Student: The target is a DUF559 domain-containing protein, or possibly one domain of it: MKAMLKLDDEVAGCNLTAARLYGLPLPAHLNERSVHVVTPALNASMTRPGVALHRYKELRTSSFFDLPLISVPQLFVELAPILNVAELTTLGEAAIGPWHGEALTSLSSLRREVTDRDRIHDRKTTESALEMMREGVDSPRETWLRLWLINHGFPEPVIHPAIRCSVVPGVLHPDLGYPEKKVAIEYEGDHHRSSDAQFAADNRRLEALNAAGWTVLRVSKKTNMMQFARILKHHLT

The starting binder is a nanobody: QVQLQESGGGLVQPGGSLRLSCAASGSISDIDSMGWYRQPPGKQREWVATISSDGFTNYADSVKGRFAISRDNAKNTVYLQMNDLKPEDTAVYYCNAIKDLRKSWGQGTQVTVSS

Here is the predicted structure of the unmutated complex.
Amino acid sequence: MKAMLKLDDEVAGCNLTAARLYGLPLPAHLNERSVHVVTPALNASMTRPGVALHRYKELRTSSFFDLPLISVPQLFVELAPILNVAELTTLGEAAIGPWHGEALTSLSSLRREVTDRDRIHDRKTTESALEMMREGVDSPRETWLRLWLINHGFPEPVIHPAIRCSVVPGVLHPDLGYPEKKVAIEYEGDHHRSSDAQFAADNRRLEALNAAGWTVLRVSKKTNMMQFARILKHHLT
Amino acid sequence: QVQLQESGGGLVQPGGSLRLSCAASGSISDIDSMGWYRQPPGKQREWVATISSDGFTNYADSVKGRFAISRDNAKNTVYLQMNDLKPEDTAVYYCNAIKDLRKSWGQGTQVTVSS
């Protein structure tokens, strides 16, 4: 894959190939082994096993670790037909967020790509994802939880609400929250149990939030989400 | 794509009542969430109320106790009953629907609370 992109400077990586090389989140069921490449040459052809050739005259490329890849705004639009709204939103939030230290693109660049194009294969999915995207999201789990809440009839939560607690210095930022109800929601990954120091810090954080009058609800991949919804409804009514 | 049409706005005196209606182009039993937002003059659009497909309701603190959201699946319509209206409730009110994370918006209806 990388060797092919370096041997033929007339093509760039695109589609699932580019998404993986950029380190963007994809759903697990998309495990296709084909290498996706794109060229602005509309009459080009390639009959190589395991390679899918795409053609796009208005192609814009970026160099990412010395690999020519389709620009992230064009990739976002290209992937809409094979992702649902939640998946495309998650990919987009990763692209504009701090996940990689520096953002790969901006929300304004994504919107400009959609506005400037005459034809978009799946405009509805693209526009819906843009409407659901927020800046400053730290992980796919936060995106999933936020979208899950919206899709199950809860008000959209605040991302990283700022909570000043008298018992600790500084400001705490849980993953999501409803400040008017003083409810915070934290997504816990499996690696949270990796050290005694981390466990003690988590308990101190929880105690500080409780002392400030906040109810803290925790979600993991093992959580019964229907039971979580009933508990959350109780705290929001 | 769900199409939404608001109605029932108008001019009302403080302390009065209005009922807004939002008619949907299709069955609202398939819609995950419906709700109302408002945009006061010169301000950003703000959330007012939400009703889920299973009837769970939630309200902004500024309207809780005065406004009631409801749905009529047979008429494919969501209502916002607004009681004890105040001048600060003056806004364009927008109906909203969410299905599979796709938002649809109505065109809005003006509510003006003035003596």

Numbering each chain sequentially, where does the nanobody sit?

Tutor: Its CDR3 lies against target helices carrying Val85, Lys124, Met132 and Asn151. CDR2 meets the target's Phe154 and Pro155 in a loop, and Lys233 near the C-terminus. Every structure and binding effect here is computed, not measured.

Student: What does phenylalanine in place of the binder's Lys103 do? That CDR3 lysine rests against the target's Glu131 and Met132, near the like-charged Arg134.

Tutor: The modelled interaction gets weaker. No reliable pose emerges, but a rigid aromatic ring may fit this charged patch poorly.

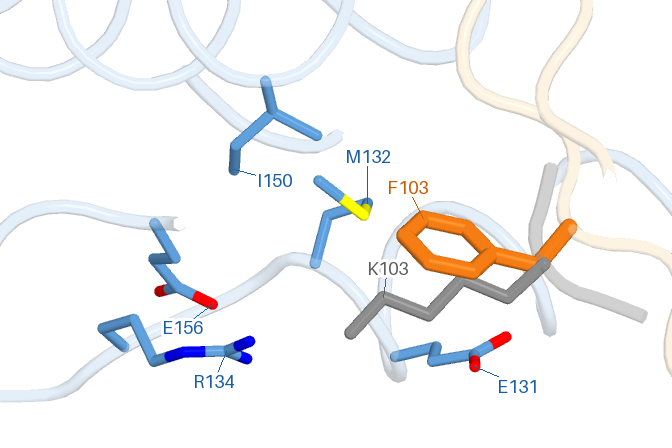
Phenylalanine in place of Lys103 near Glu131, Met132 and Arg134, with the old side chain gray, the new one orange and target residues blue. Only one of the repeated predictions is pictured each time, with dashes for its possible hydrogen bonds; some don't hold up in repeat predictions, and the text doesn't count them.

Student: And glutamate in place of Asp54, the CDR2 residue that forms a salt bridge with the target's Lys233?

Tutor: That strengthens the modelled interaction, and this mutant becomes the baseline. Glu54 lies against the target's Met226 instead. The binder's Ser52 reaches His152, while its Phe56 trades Phe154 and Lys233 for Ala229 and Arg230. The longer side chain may let CDR2 settle differently.

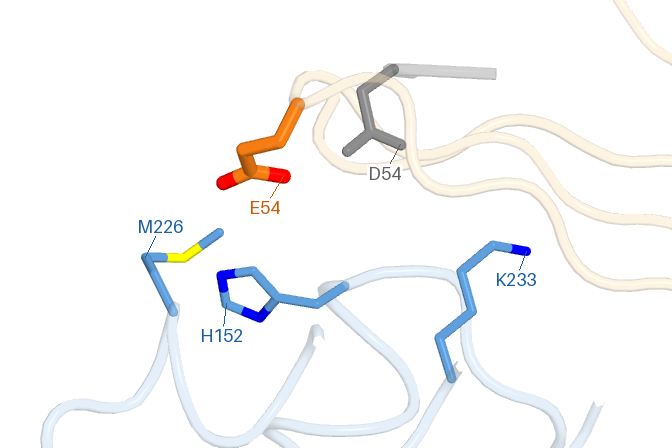
Glutamate in place of Asp54, with the target's His152, Met226 and Lys233.

Student: In CDR1, Ser33 only grazes the target's Ile150, Asn151 and Gly153. What about phenylalanine there?

Tutor: The modelled interaction gets much weaker, and the placement is uncertain. There is probably no room for a ring so near the target's backbone.

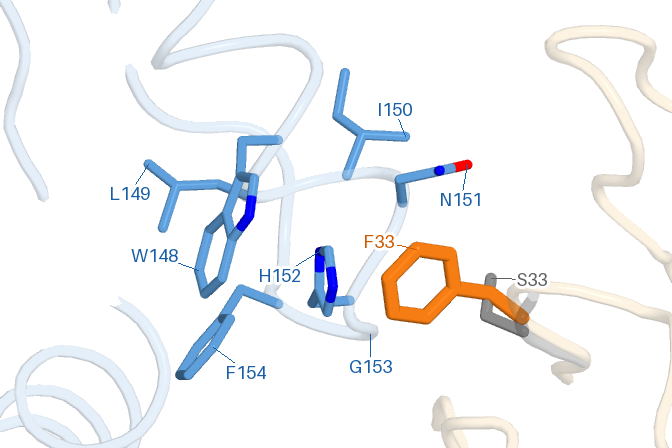
Phenylalanine in place of Ser33, overlaid on the baseline pose beside target residues Trp148 through Phe154.

Student: How about tyrosine in place of Thr50, which sits in CDR2 against the target's Gly153?

Tutor: It makes the modelled interaction far weaker, with no dependable pose. Glycine lets a partner come close, so a larger residue likely pushes the surfaces apart.

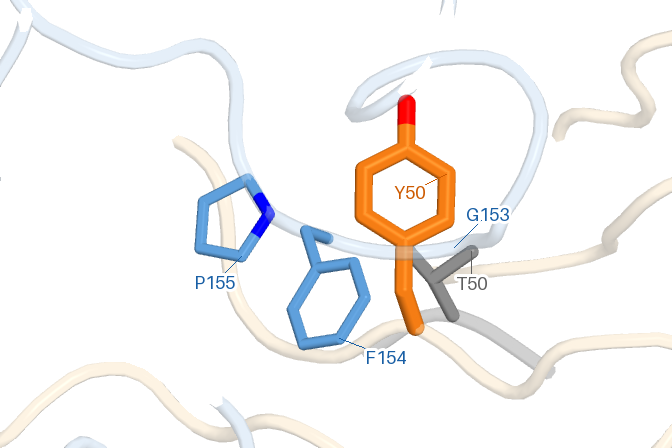
Tyrosine in place of Thr50, with the target's Gly153, Phe154 and Pro155.

Student: CDR3's Arg102 contacts the target's Val85, Lys124 and Thr125, hydrogen bonding to Thr125 and the Lys124 backbone. What if glycine replaces it?

Tutor: The modelled interaction weakens. The pose is unresolved, but glycine has no side chain to supply those hydrogen bonds, which may explain the loss.

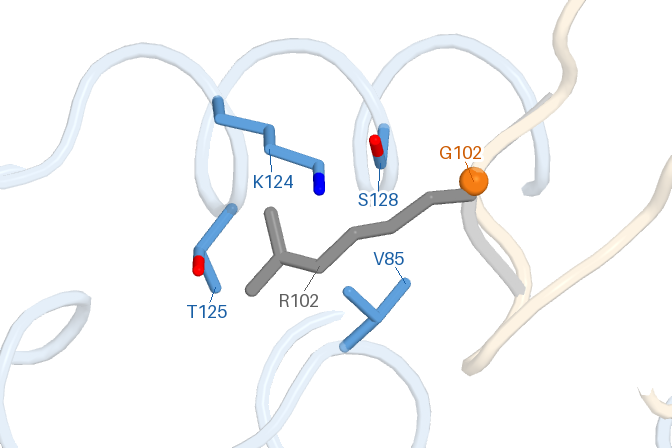
Glycine in place of Arg102, with the target's Val85, Lys124, Thr125 and Ser128.

Student: What about arginine in place of the binder's Lys103? In this baseline, the lysine touches Met132 and forms a salt bridge with Glu131, near Arg134.

Tutor: The modelled interaction is about the same, so lysine stays. Arginine still touches Glu131 and Met132, without the salt bridge or the close approach to Arg134. Those changes may offset each other.

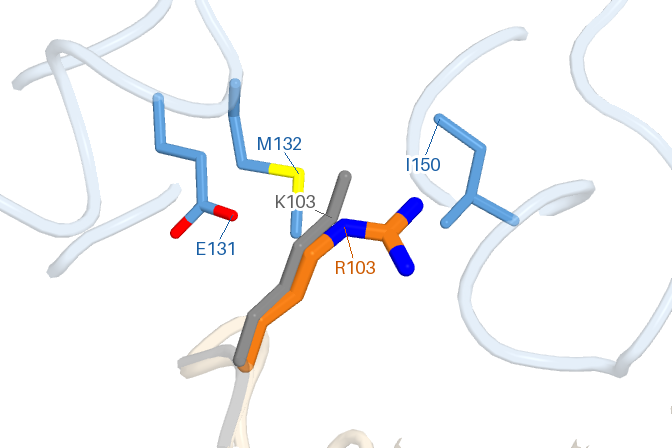
Arginine in place of Lys103, with the target's Glu131, Met132 and Ile150.

Student: Asn58 in CDR2 hydrogen bonds to the target's Gly153 backbone and touches Phe154 and Pro155. How does tyrosine fare there?

Tutor: The modelled interaction gets stronger, and Tyr58 joins the baseline. It gives up the hydrogen bond but spans Phe154, Pro155, Leu236 and Thr237, a largely nonpolar patch that likely suits a broad ring. Nearby, the binder's Glu54 leaves Met226 for a salt bridge with Lys233, and Ser33 and Ser52 take over from Thr50 against Gly153.

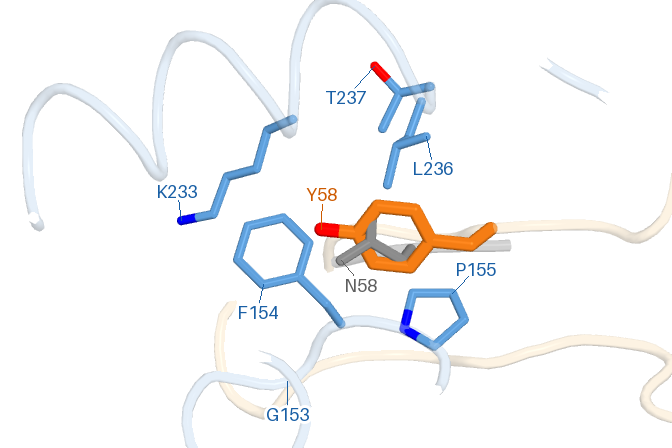
Tyrosine in place of Asn58, with target residues including Phe154, Pro155, Leu236 and Thr237.

Student: What happens with glycine in place of CDR3's Leu101, which nestles among the target's Val85, Ala86, Met132, Leu147, Ile150 and Asn151?

Tutor: The modelled interaction becomes much weaker, and no trustworthy pose remains. Glycine presumably leaves this hydrophobic pocket empty and may also loosen the loop.

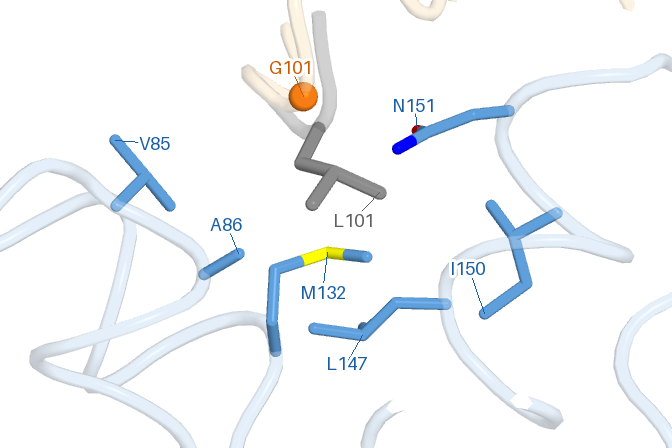
Glycine in place of Leu101, with target residues including Val85, Met132, Leu147 and Ile150.

Student: And phenylalanine in place of the binder's Arg102, which still hydrogen bonds to Thr125 and the Lys124 backbone?

Tutor: That weakens the modelled interaction sharply. The ring lies against the target's Val85, Lys124, Thr125 and Ser128, but cannot make those bonds. Together with the glycine mutant, this suggests the spot needs hydrogen bond donors, and bulk is no substitute.

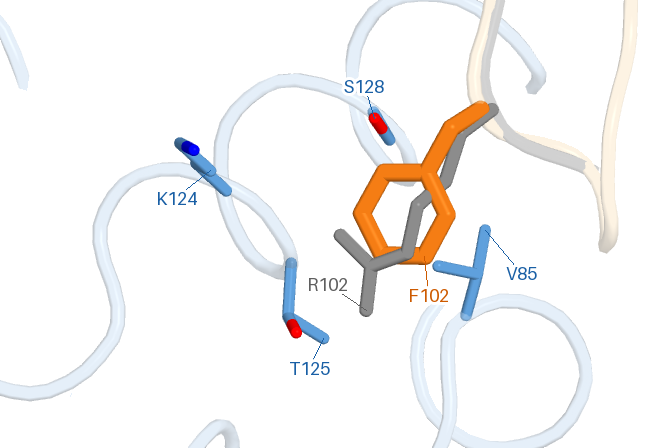
Phenylalanine in place of Arg102, with the target's Val85, Lys124, Thr125 and Ser128.

Student: Asp100 in CDR3 just brushes the target's Asn151. What does tyrosine do there?

Tutor: The modelled interaction is essentially unchanged, so aspartate stays. Tyrosine only skims Val85 and Asn151, probably burying too little surface to matter.

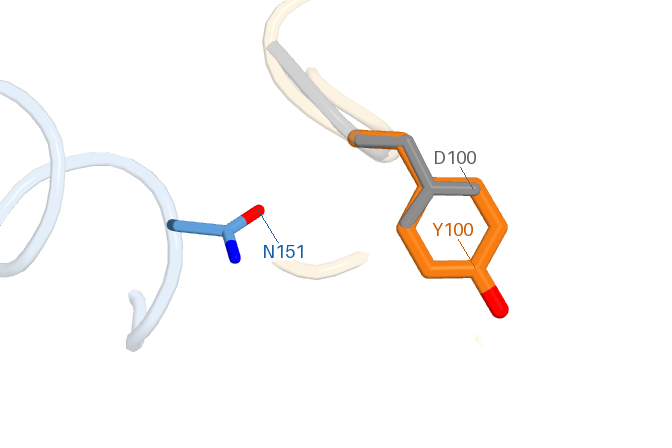
Tyrosine in place of Asp100, beside the target's Asn151.

Student: What about serine in place of the binder's Tyr58, which covers Phe154, Pro155, Leu236 and Thr237?

Tutor: The modelled interaction is much weaker, with the pose in doubt. Serine keeps a hydroxyl but is presumably too short to cover the patch.

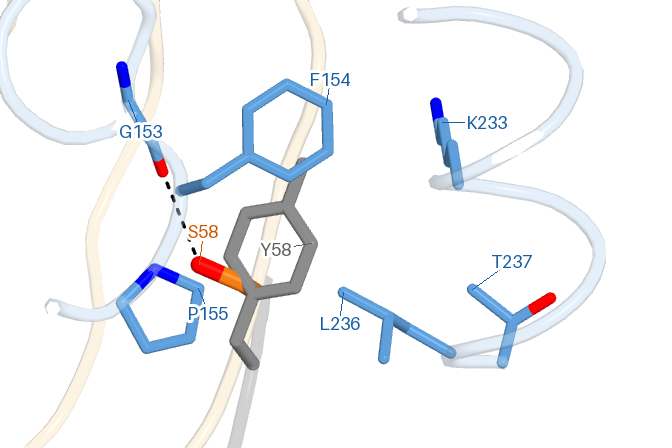
Serine in place of Tyr58, with target residues including Phe154, Pro155, Leu236 and Thr237.

Student: The binder's Thr50 now makes only glancing contact with Gly153 and Pro155. What if it becomes glutamate?

Tutor: A far weaker modelled interaction results, without a convincing pose. Glutamate and tyrosine are both larger than threonine, so crowding could explain both. Burying a charge may add to the cost.

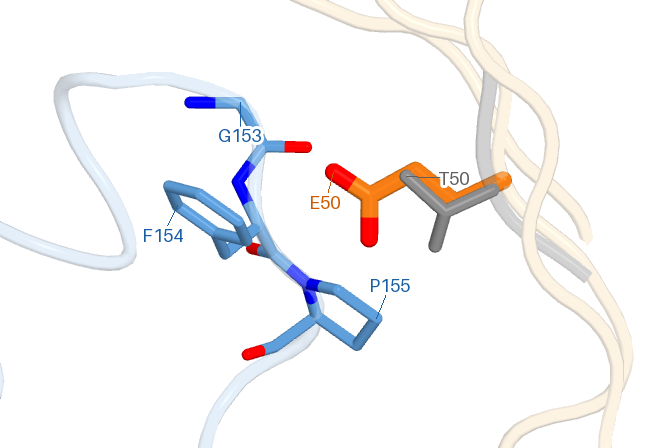
Glutamate in place of Thr50, overlaid on the baseline pose beside the target's Gly153, Phe154 and Pro155.

Student: How about valine in place of Asp32, which sits in CDR1 against the target's Asn151?

Tutor: The modelled interaction gets much stronger, making this the baseline. Valine touches the same Asn151. Elsewhere, the binder's Phe56 gains contact with Thr237, and its Asp61 loses both a backbone hydrogen bond and a like-charge approach to the target's Glu180. These contacts hardly explain so large a gain, though valine may be easier to bury than a charged aspartate.

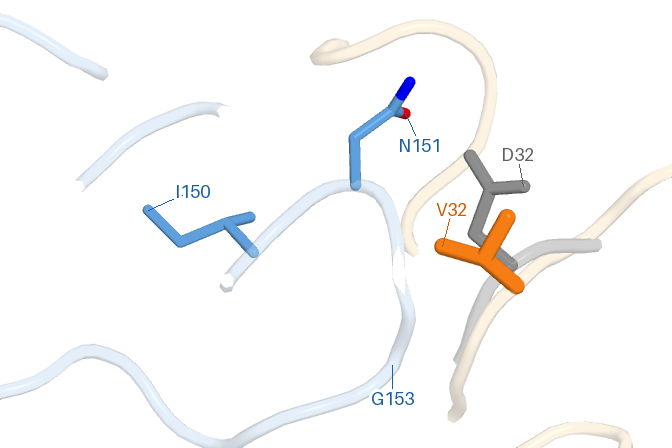
Valine in place of Asp32, with the target's Ile150, Asn151 and Gly153.

Student: And valine in place of the binder's Lys103? The lysine now forms a salt bridge with Glu156, still touching Glu131 and Met132 near Arg134.

Tutor: The modelled interaction barely shifts, and lysine is kept. Valine touches only Glu131, so a positive charge seems dispensable here, perhaps because repulsion from Arg134 offsets the salt bridge.

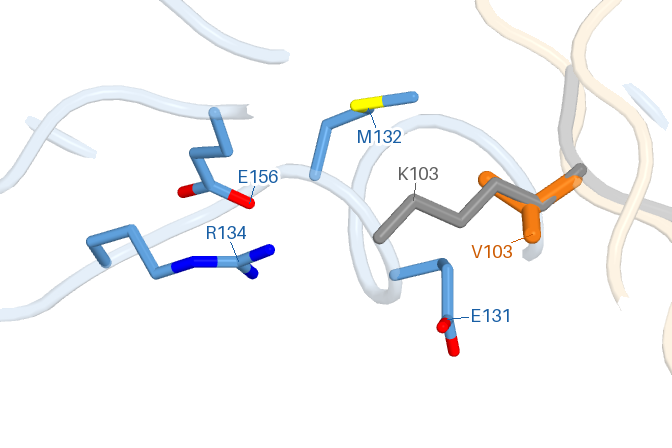
Valine in place of Lys103, with the target's Glu131, Met132, Arg134 and Glu156.

Student: What about asparagine back in place of the binder's Tyr58, which still rests on Phe154, Pro155, Leu236 and Thr237?

Tutor: The modelled interaction gets far weaker, so tyrosine stays. Asn58 merely grazes the target's Glu180. The binder shifts, its framework Trp47 leaving Pro155 while other CDR2 residues gain contacts with Gly153 and Phe154. As with serine, a small polar side chain seems unable to hold the patch.

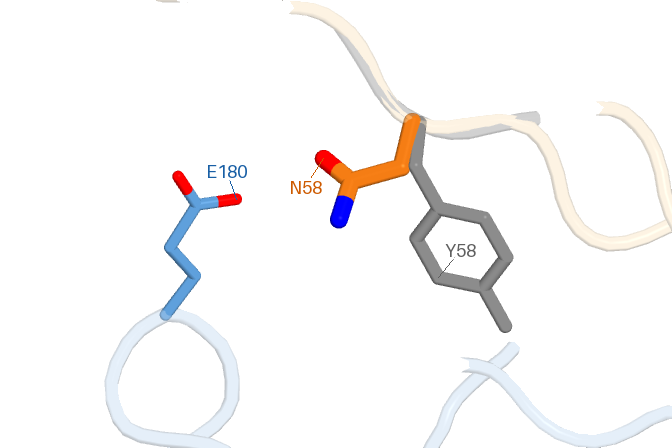
Asparagine in place of Tyr58 near the target's Glu180, with the baseline binder overlaid on the mutant's pose.

Student: Which design comes out best overall?

Tutor: The one carrying Val32, Glu54 and Tyr58. Its modelled interaction is far stronger than the starting nanobody's, and its interface is confidently predicted: QVQLQESGGGLVQPGGSLRLSCAASGSISDIVSMGWYRQPPGKQREWVATISSEGFTYYADSVKGRFAISRDNAKNTVYLQMNDLKPEDTAVYYCNAIKDLRKSWGQGTQVTVSS

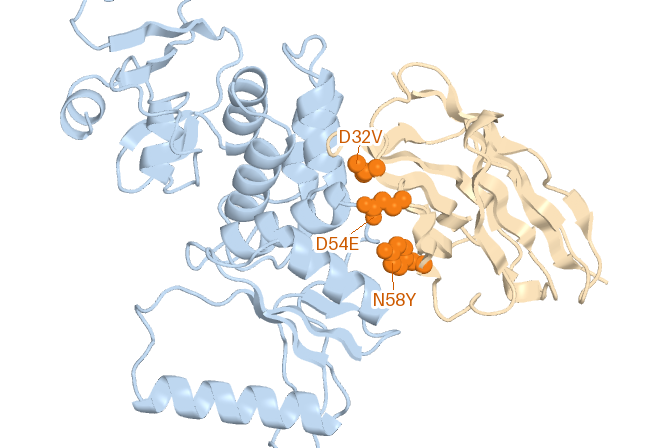
The whole final complex, with the target pale blue, the binder pale orange and side chains that differ from the start as orange spheres.

Student: So what does this target want from a binder?

Tutor: The predictions favor leucine at binder position 101, filling the hydrophobic pocket, and arginine at 102, hydrogen bonding around the target's Lys124 and Thr125. They favor tyrosine at 58, across Phe154, Pro155, Leu236 and Thr237. Valine is preferred to aspartate at 32, beside Asn151, and glutamate to aspartate at 54, near Lys233.

Binder positions 33 and 50 do best staying small, facing the target's Gly153. Position 100 tolerates tyrosine, and 103 accepts lysine, arginine or valine. The replacements to avoid are larger residues at 33 or 50, small ones at 58 or 101, loss of hydrogen bonding at 102, and phenylalanine at 103.